# Shaping a nanobody against a DUF1491 protein

The target is a DUF1491 family protein from the bacterial family Acetobacteraceae, possibly just one domain of it.

Target sequence: MTARLKAGLWVRALLRQTAMQGHSAMVLRRGDEDAGAVIVVLIDRAGGLAVLREQAAFGEDEAGWTRVEVADQAALDAYLDRQRRYDPDLWVIELEVPAVSDPVEGTLGTRGAA

Starting nanobody: QVQLQESGGGLVQAGGSLRLSCAASGHTLSSYAVGWFRQAPGKEREFVGAIGRNGRRTSYADSVKDRFTISRDNAKNTVYLEMNNLKPEDTAVYYCAATERKGIDPFLEELFDYWGQGTQVTVSS

A model of the two together, with the target as the first chain:
């Protein structure tokens, strides 16, 4: 039995898990509760920014996320605006991490794991 | 326990601007996420926008994006809602709300523990 976890459920689980670890997370935009794709914006205390885009398909042993580099806040805003226009069902979540350079993709999990 | 008081509401012509304030007492707002909500007569209260605990990110309802701006002044323990290019449909009672939760979906008003009394904004055509 394999079923993809609903986007809203996965997001709420992420918010809870992050809070239990003592880190901040915030929904910046709500997407479709069932099938919405997810973008995670990573921030850190040094002003670091990174973006994780949920992969539609991935190979074995991959984290299921594509990391997109953004140079600054303006580039991030432009990227998110383009993604929202392309996919109106998109979720955007801000996640505070100790360092955006750390490969958190492996601990974040995916909706595709049944 | 934090106590919130909104101010700055009033009557304004369409196309005009207002700045609302959400002043806090009892605790510093710097450890809270703060949201703005509004309720028009006969309608359910709806999300307007929010600013996160660390002040780095804001979120807005699509209907107000690019017209409304939320900012935080920690020295004054106050969060602001700047409303530009106001429209008659922006007429409502505006509420600020706060939560200590670290993982939040600010679109869900039930996650906010502390609420102000509201301030009326009326936009005439």
């Amino acid at each position: 039995m394999t079923a993809r976890l609903k986007a809203g459920l996965w997001v709420r689980a992420l918010l809870r898990q992050t809070a239990m670890q003592g880190h901040s997370a915030m929904v910046l935009r709500r997407g479709d509760e069932d099938a919405g794709a997810v973008i995670v914006v990573l921030i850190d205390r040094a002003g670091g920014l990174a973006v994780l885009r949920e992969q539609a398909a991935f190979g074995e042993d991959e984290a299921g996320w594509t990391r997109v580099e953004v140079a600054d806040q303006a580039a991030l805003d432009a990227y998110l605006d383009r993604q929202r226009r392309y996919d109106p069902d998109l979720w955007v979540i801000e996640l505070e991490v100790p360092a955006v350079s750390d490969p958190v993709e492996g601990t974040l999990g995916t909706r595709g794991a049944a | 326990q934090v106590q919130l008081q909104e101010s700055g509401g009033g009557l304004v012509q369409a196309g005009g601007s207002l700045r609302l304030s959400c002043a806090a007492s009892g605790h510093t707002l710097s450890s809270y996420a703060v949201g703005w909500f509004r309720q028009a007569p006969g309608k359910e209260r709806e999300f307007v926008g929010a600013i996160g605990r660390n002040g780095r990110r804001t979120s807005y309802a699509d209907s107000v994006k690019d017209r409304f701006t939320i900012s935080r002044d920690n020295a004054k323990n106050t969060v602001y809602l700047e409303m530009n290019n106001l429209k008659p449909e922006d007429t409502a009672v505006y509420y600020c709300a706060a939560t200590e939760r670290k993982g939040i979906d600010p679109f869900l008003e039930e996650l906010f523990d502390y609420w102000g009394q509201g301030t009326q904004v009326t936009v005439s055509s």

The site centers on the target strand from S24 to R29, bordered by R30, neighboring strands carrying I43 and E94, and helical residues such as A19, L76 and D81. The nanobody's CDR3 loop pairs with the central strand, backbone to backbone, while CDR2 reaches toward E94. Numbering is sequential along each chain, without a special antibody scheme.

All structures and binding outcomes here are computed, and none is measured. Each variant carries swaps in the nanobody and is compared with the reference, the best design up to that point.

1. R to K at position 57 and P to D at position 106 give a far poorer predicted binder. In the reference, R57 hydrogen-bonds to target Q73 and forms a salt bridge with target E94, while P106 rests on target M26 and V27. The variant has no reliable pose. Placing a charge on that greasy patch may be costly, though lysine also lacks arginine's reach.

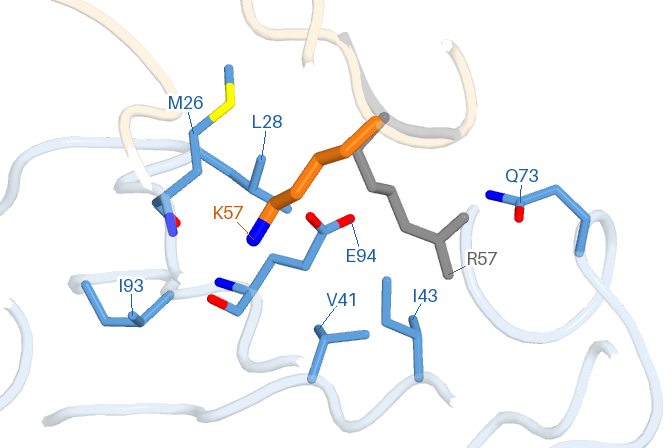
R to K at 57, overlaid on the earlier pose near target L28, Q73 and E94, with the old side chain gray, the new one orange and target residues blue. Dashes in these pictures mark polar contacts in a single prediction; a bond that most other predictions lack is treated as absent in the text.

2. With P to Q at position 106 and F to P at position 107, the design comes out behind in the prediction. The original pair covers target M26, V27, R29 and R30. Neither replacement keeps a lasting contact, and the nanobody docks differently, so a proline one step along does not appear to substitute.

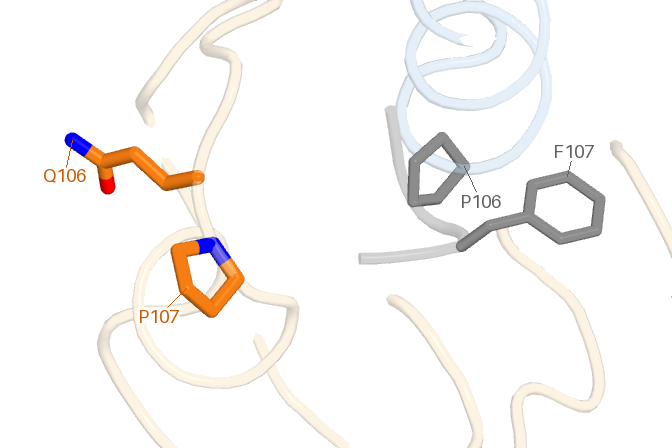
P to Q at 106 and F to P at 107, with the old binder overlaid on the new pose and no target residue near enough to draw.

3. P to V at position 106, paired with F to L at position 107, underperforms badly in silico. Both side chains remain hydrophobic, yet no dependable pose emerges. The stretch from target M26 to R30 seems to need particular shapes, perhaps proline's fixed bend and phenylalanine's flat ring.

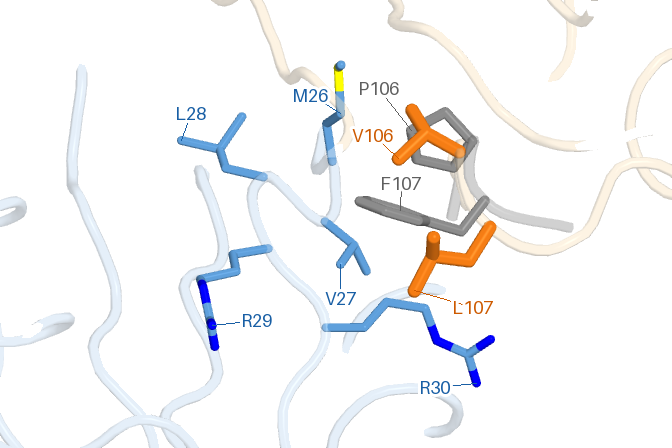
P to V at 106 and F to L at 107, overlaid on the earlier pose beside target M26 through R30.

4. The variant with F to L at position 107 and L to V at position 108 is expected to be a weaker binder. L107 keeps target R30 but loses R29, while position 108 only grazes R30 either way. Binder R57 also gains target L76 and loses its salt bridge with target E94. Leucine may cover the arginine stems less well than a ring does.

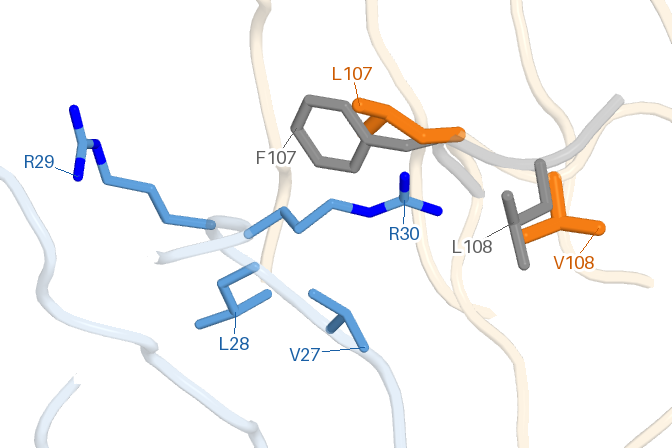
F to L at 107 and L to V at 108, with target V27, L28, R29 and R30.

5. Swapping S to G at position 59 and P to I at position 106 is far inferior by the score. S59 in the reference touches target L28 and hydrogen-bonds to its backbone, which glycine has no side chain to do. Isoleucine removes proline's backbone constraint. Either could explain why the pose becomes uncertain.

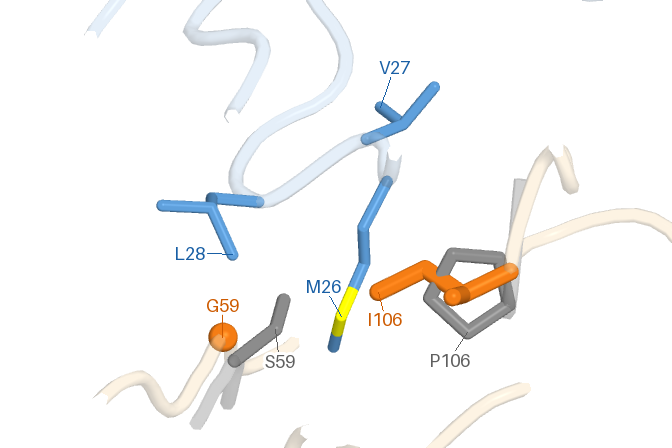
S to G at 59 and P to I at 106, with target M26, V27 and L28.

6. R to M at position 57 and R to Q at position 101 yield a much better predicted binder, which becomes the reference. M57 gives up arginine's polar bonds and lies against target L28, L76 and E94. Binder N54 now hydrogen-bonds to E94, and binder R56 meets target I43. Position 101 has no lasting contact before or after. A flexible, nonpolar chain plausibly suits the leucines, although the two swaps are not separated.

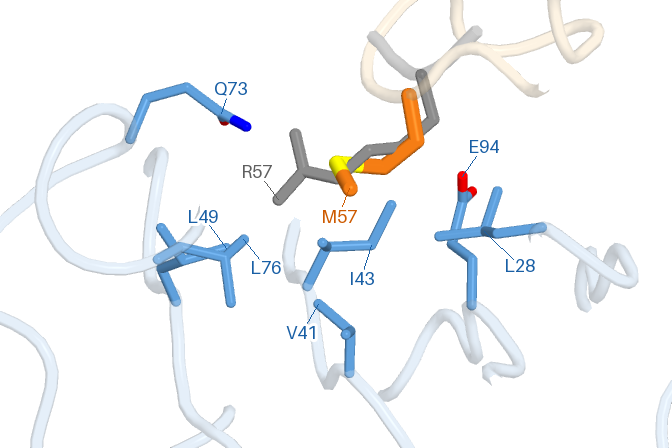
R to M at 57, among target L28, Q73, L76 and E94.

7. Next, R to T at position 53 and G to K at position 103 fall far behind in the prediction. R53 normally leans on target S24, and G103 just brushes target L15, A19 and A25. No trustworthy pose remains. Lysine may not fit where glycine tucks in, and threonine may be too short to reach S24.

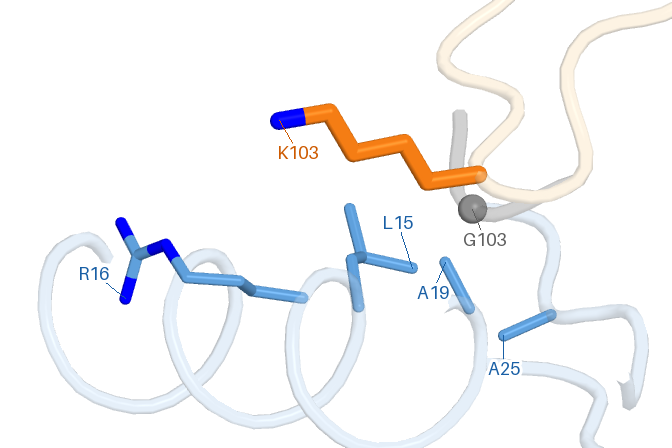
G to K at 103, with target L15, R16, A19 and A25.

8. I to V at position 51 and L to N at position 108 leave the design about level in silico, so the reference stands. Old and new residues alike only skim the target, at M26 and R30 respectively. The backbone of binder M57 adds a hydrogen bond to target E94, with no clear benefit. These peripheral positions appear tolerant.

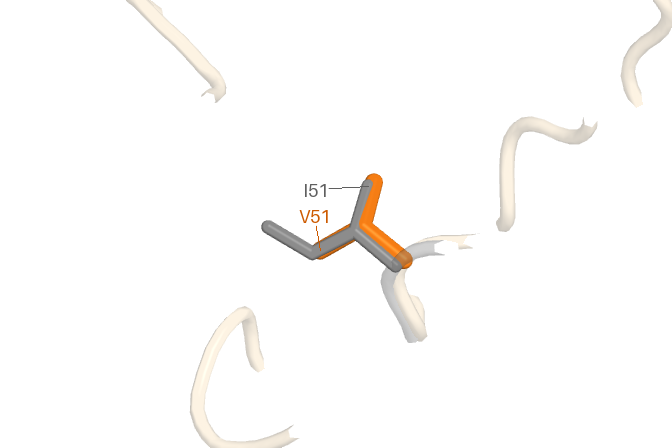
I to V at 51, with no target residue close enough to show.

9. Combining K to A at position 102 with L to E at position 111 outperforms the reference in silico, and both swaps carry forward. Alanine loses target G22 and H23 but keeps A19 and the backbone bond to A25. Position 111 makes no lasting contact in either form. Elsewhere, binder N54 bonds to target S24, binder M57's backbone bonds to target E94, and binder F107 reaches target L28. These adjustments may help, but the swapped residues' own contacts do not explain the gain.

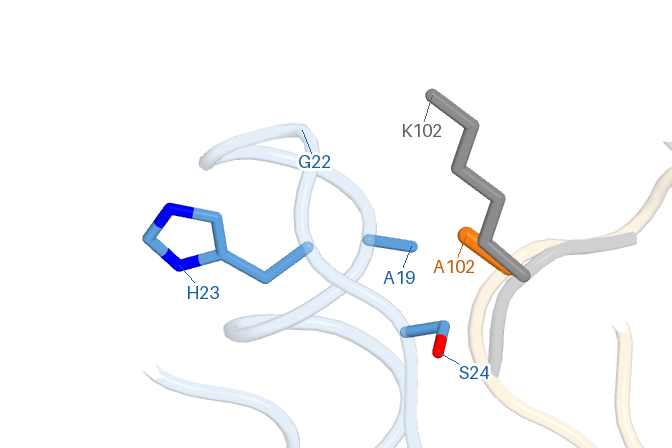
K to A at 102, beside target A19, G22, H23 and S24.

10. A variant carrying S to D at position 59 and P to L at position 106 is expected to be a much weaker binder. It lacks a convincing pose. Aspartate would bring a charge up against target L28, where serine fits, and leucine again removes the proline from target M26 and V27.

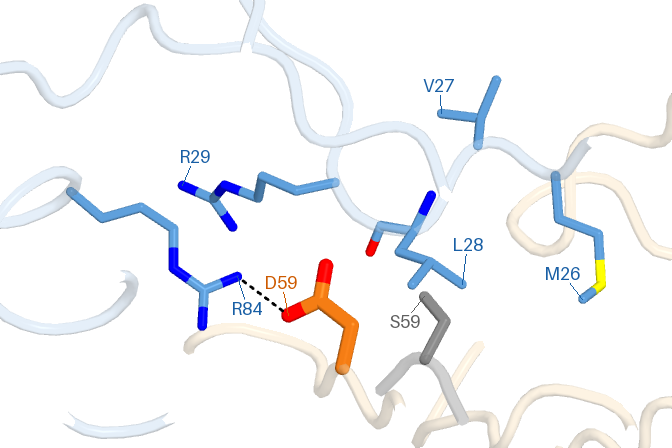
S to D at 59, with target M26, L28, R29 and R84.

11. M to R at position 57, together with F to W at position 107, is inferior by the score. Arginine regains its bonds to target Q73 and E94 but loses L76, and binder R56 leaves target I43 and G47. Tryptophan covers the same target stretch as phenylalanine, V27 through R30. This supports a preference for methionine at 57, though the larger ring may share the cost.

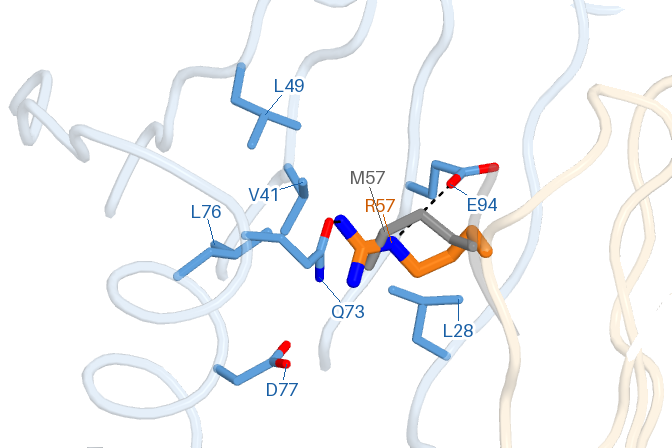
M to R at 57, with target L28, Q73, L76 and E94.

12. With S to P at position 59 and A to K at position 102, the design comes out ahead in the prediction and takes over as the reference. Proline trades serine's hydrogen bond for nonpolar contact with target M26 as well as L28. Lysine recovers target H23 and G22, including a hydrogen bond to the G22 backbone. Since both lysine and alanine at 102 appear in improved variants, proline is an attractive but unproven explanation.

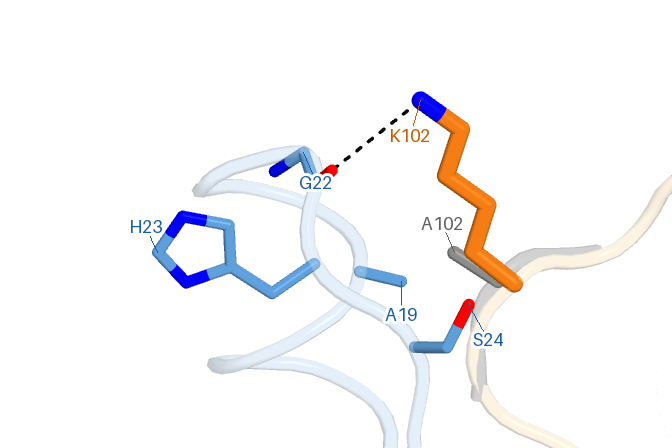
A to K at 102, alongside target A19, G22, H23 and S24.

13. N to Y at position 54 and P to V at position 106 make a poorer predicted binder. Tyrosine exchanges the hydrogen bond to target E94 for contacts with target R45 and E96. Valine holds target M26 but loses V27. Binder P59 also slips off M26, while binder R56 gains target L49. The new peripheral contacts apparently fail to repay the central losses.

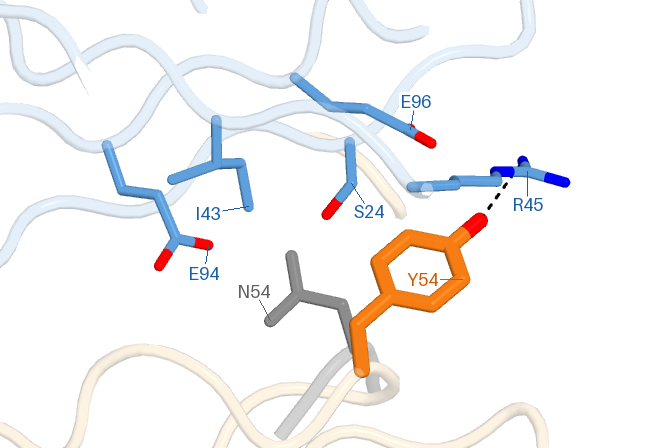
N to Y at 54, with target S24, R45, E94 and E96.

14. The pairing of N to G at position 54 and I to R at position 104 underperforms by a wide margin in silico. Glycine drops the bond to target E94, and binder R56 loses its bonds to the target backbone at D44 and G48, though it gains L49. R104 preserves isoleucine's contacts with target A25, M26 and V27 and adds a bond to S24. The loosened CDR2 may be responsible, as may a charge beside M26.

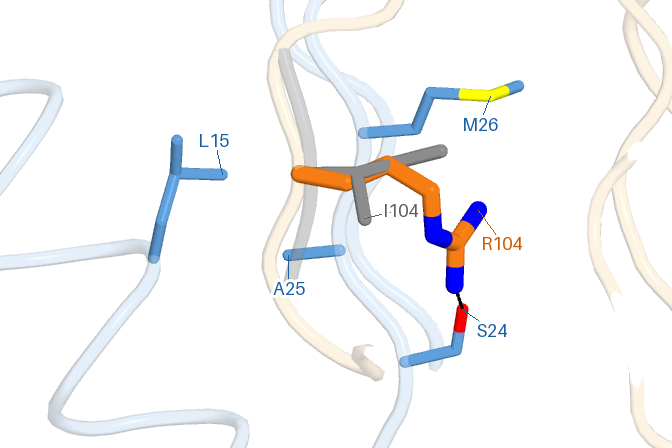
I to R at 104, with target L15, S24, A25 and M26.

15. D to Q at position 105 and F to L at position 107 come out behind in the prediction. Neutral glutamine keeps target V27 and picks up L15, but forfeits aspartate's contact and salt bridge with R30. Leucine touches only R30, whereas phenylalanine spans V27 through R30. Both swaps plausibly loosen the hold on this positively charged end of the strand.

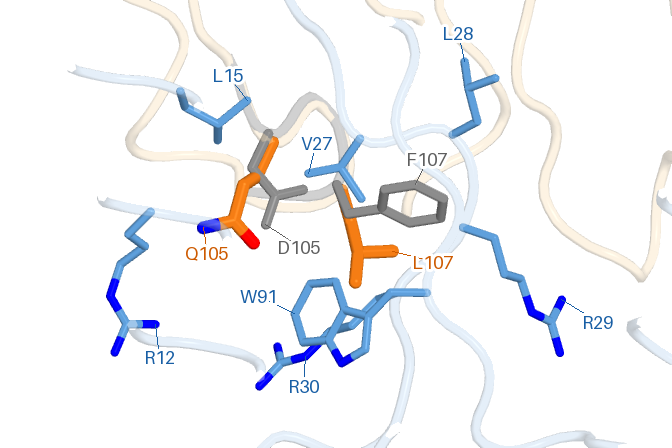
D to Q at 105 and F to L at 107, with target L15 and V27 through R30.

16. G to F at position 52, with P to S at position 59, produces a far poorer predicted binder. Phenylalanine presses on target S24 and M26, where glycine only grazes M26. Serine regains its bond to the target L28 backbone but loses M26. Binder R56 comes away from target I43, G47 and G48. Because serine served in earlier references, crowding by the ring is the likelier cause.

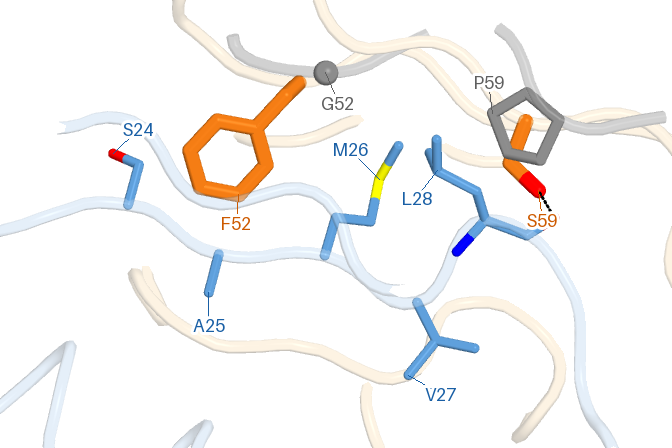
G to F at 52 and P to S at 59, along target S24 through L28.

17. R to H at position 56 and P to R at position 59 are expected to give a much weaker binder. Histidine only skims target I43 and E94, losing arginine's contact with G47 and bonds to the D44 and G48 backbone. R59 keeps target M26 and L28 and bonds to the V27 backbone. However, binder M57 shifts from target L28 and L76 toward S24, A25 and M26, and binder N54 releases target E94. CDR2 seems to be displaced from its seat.

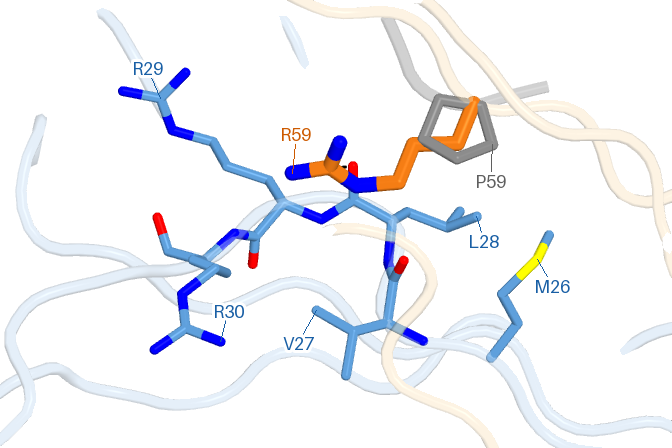
P to R at 59, with target M26 through R30.

The best design overall is variant 12, far ahead of the start in the prediction and with a confidently modelled interface. It differs from the start at M57, P59, Q101 and E111.

Final nanobody: QVQLQESGGGLVQAGGSLRLSCAASGHTLSSYAVGWFRQAPGKEREFVGAIGRNGRMTPYADSVKDRFTISRDNAKNTVYLEMNNLKPEDTAVYYCAATEQKGIDPFLEEEFDYWGQGTQVTVSS

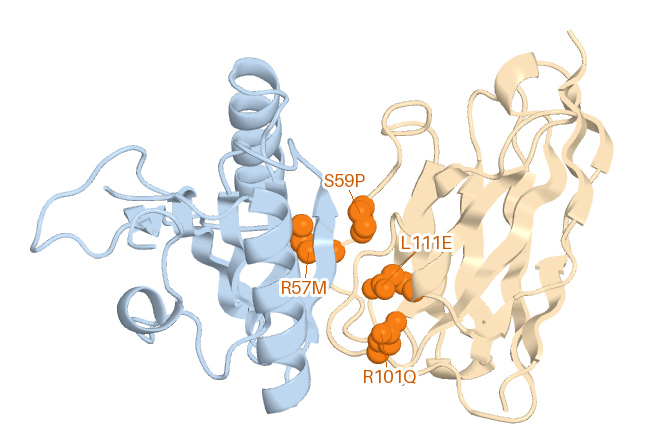
The whole final complex, with the target pale blue, the binder pale orange and side chains that differ from the start as orange spheres.

The predictions favor a binder that grips the target's central strand with both loops, although paired swaps leave individual contributions uncertain. In CDR3, positions 102 and 104 supply backbone bonds to target A25 and V27, with nonpolar I104 against M26. Rigid P106 covers target M26 and V27, acidic D105 pairs with target R30, and aromatic F107 spans target V27 through R30. Every variant replacing P106 or F107 falls behind.

In CDR2, the favored pattern is nonpolar at the center and polar at the rim. M57 and P59 cover target M26, L28 and L76, N54 hydrogen-bonds to target E94, and long R56 reaches the target backbone at D44 and G48. In the framework, D62 forms salt bridges with target R29 and R84, and K65 with target D81.

The predictions discourage bulk at binder glycines 52 and 103, charges at 57, 59, 104 and 106, and a shorter side chain at 56. An added hydrogen bond or salt bridge is no assurance of better predicted binding when the surrounding contacts suffer.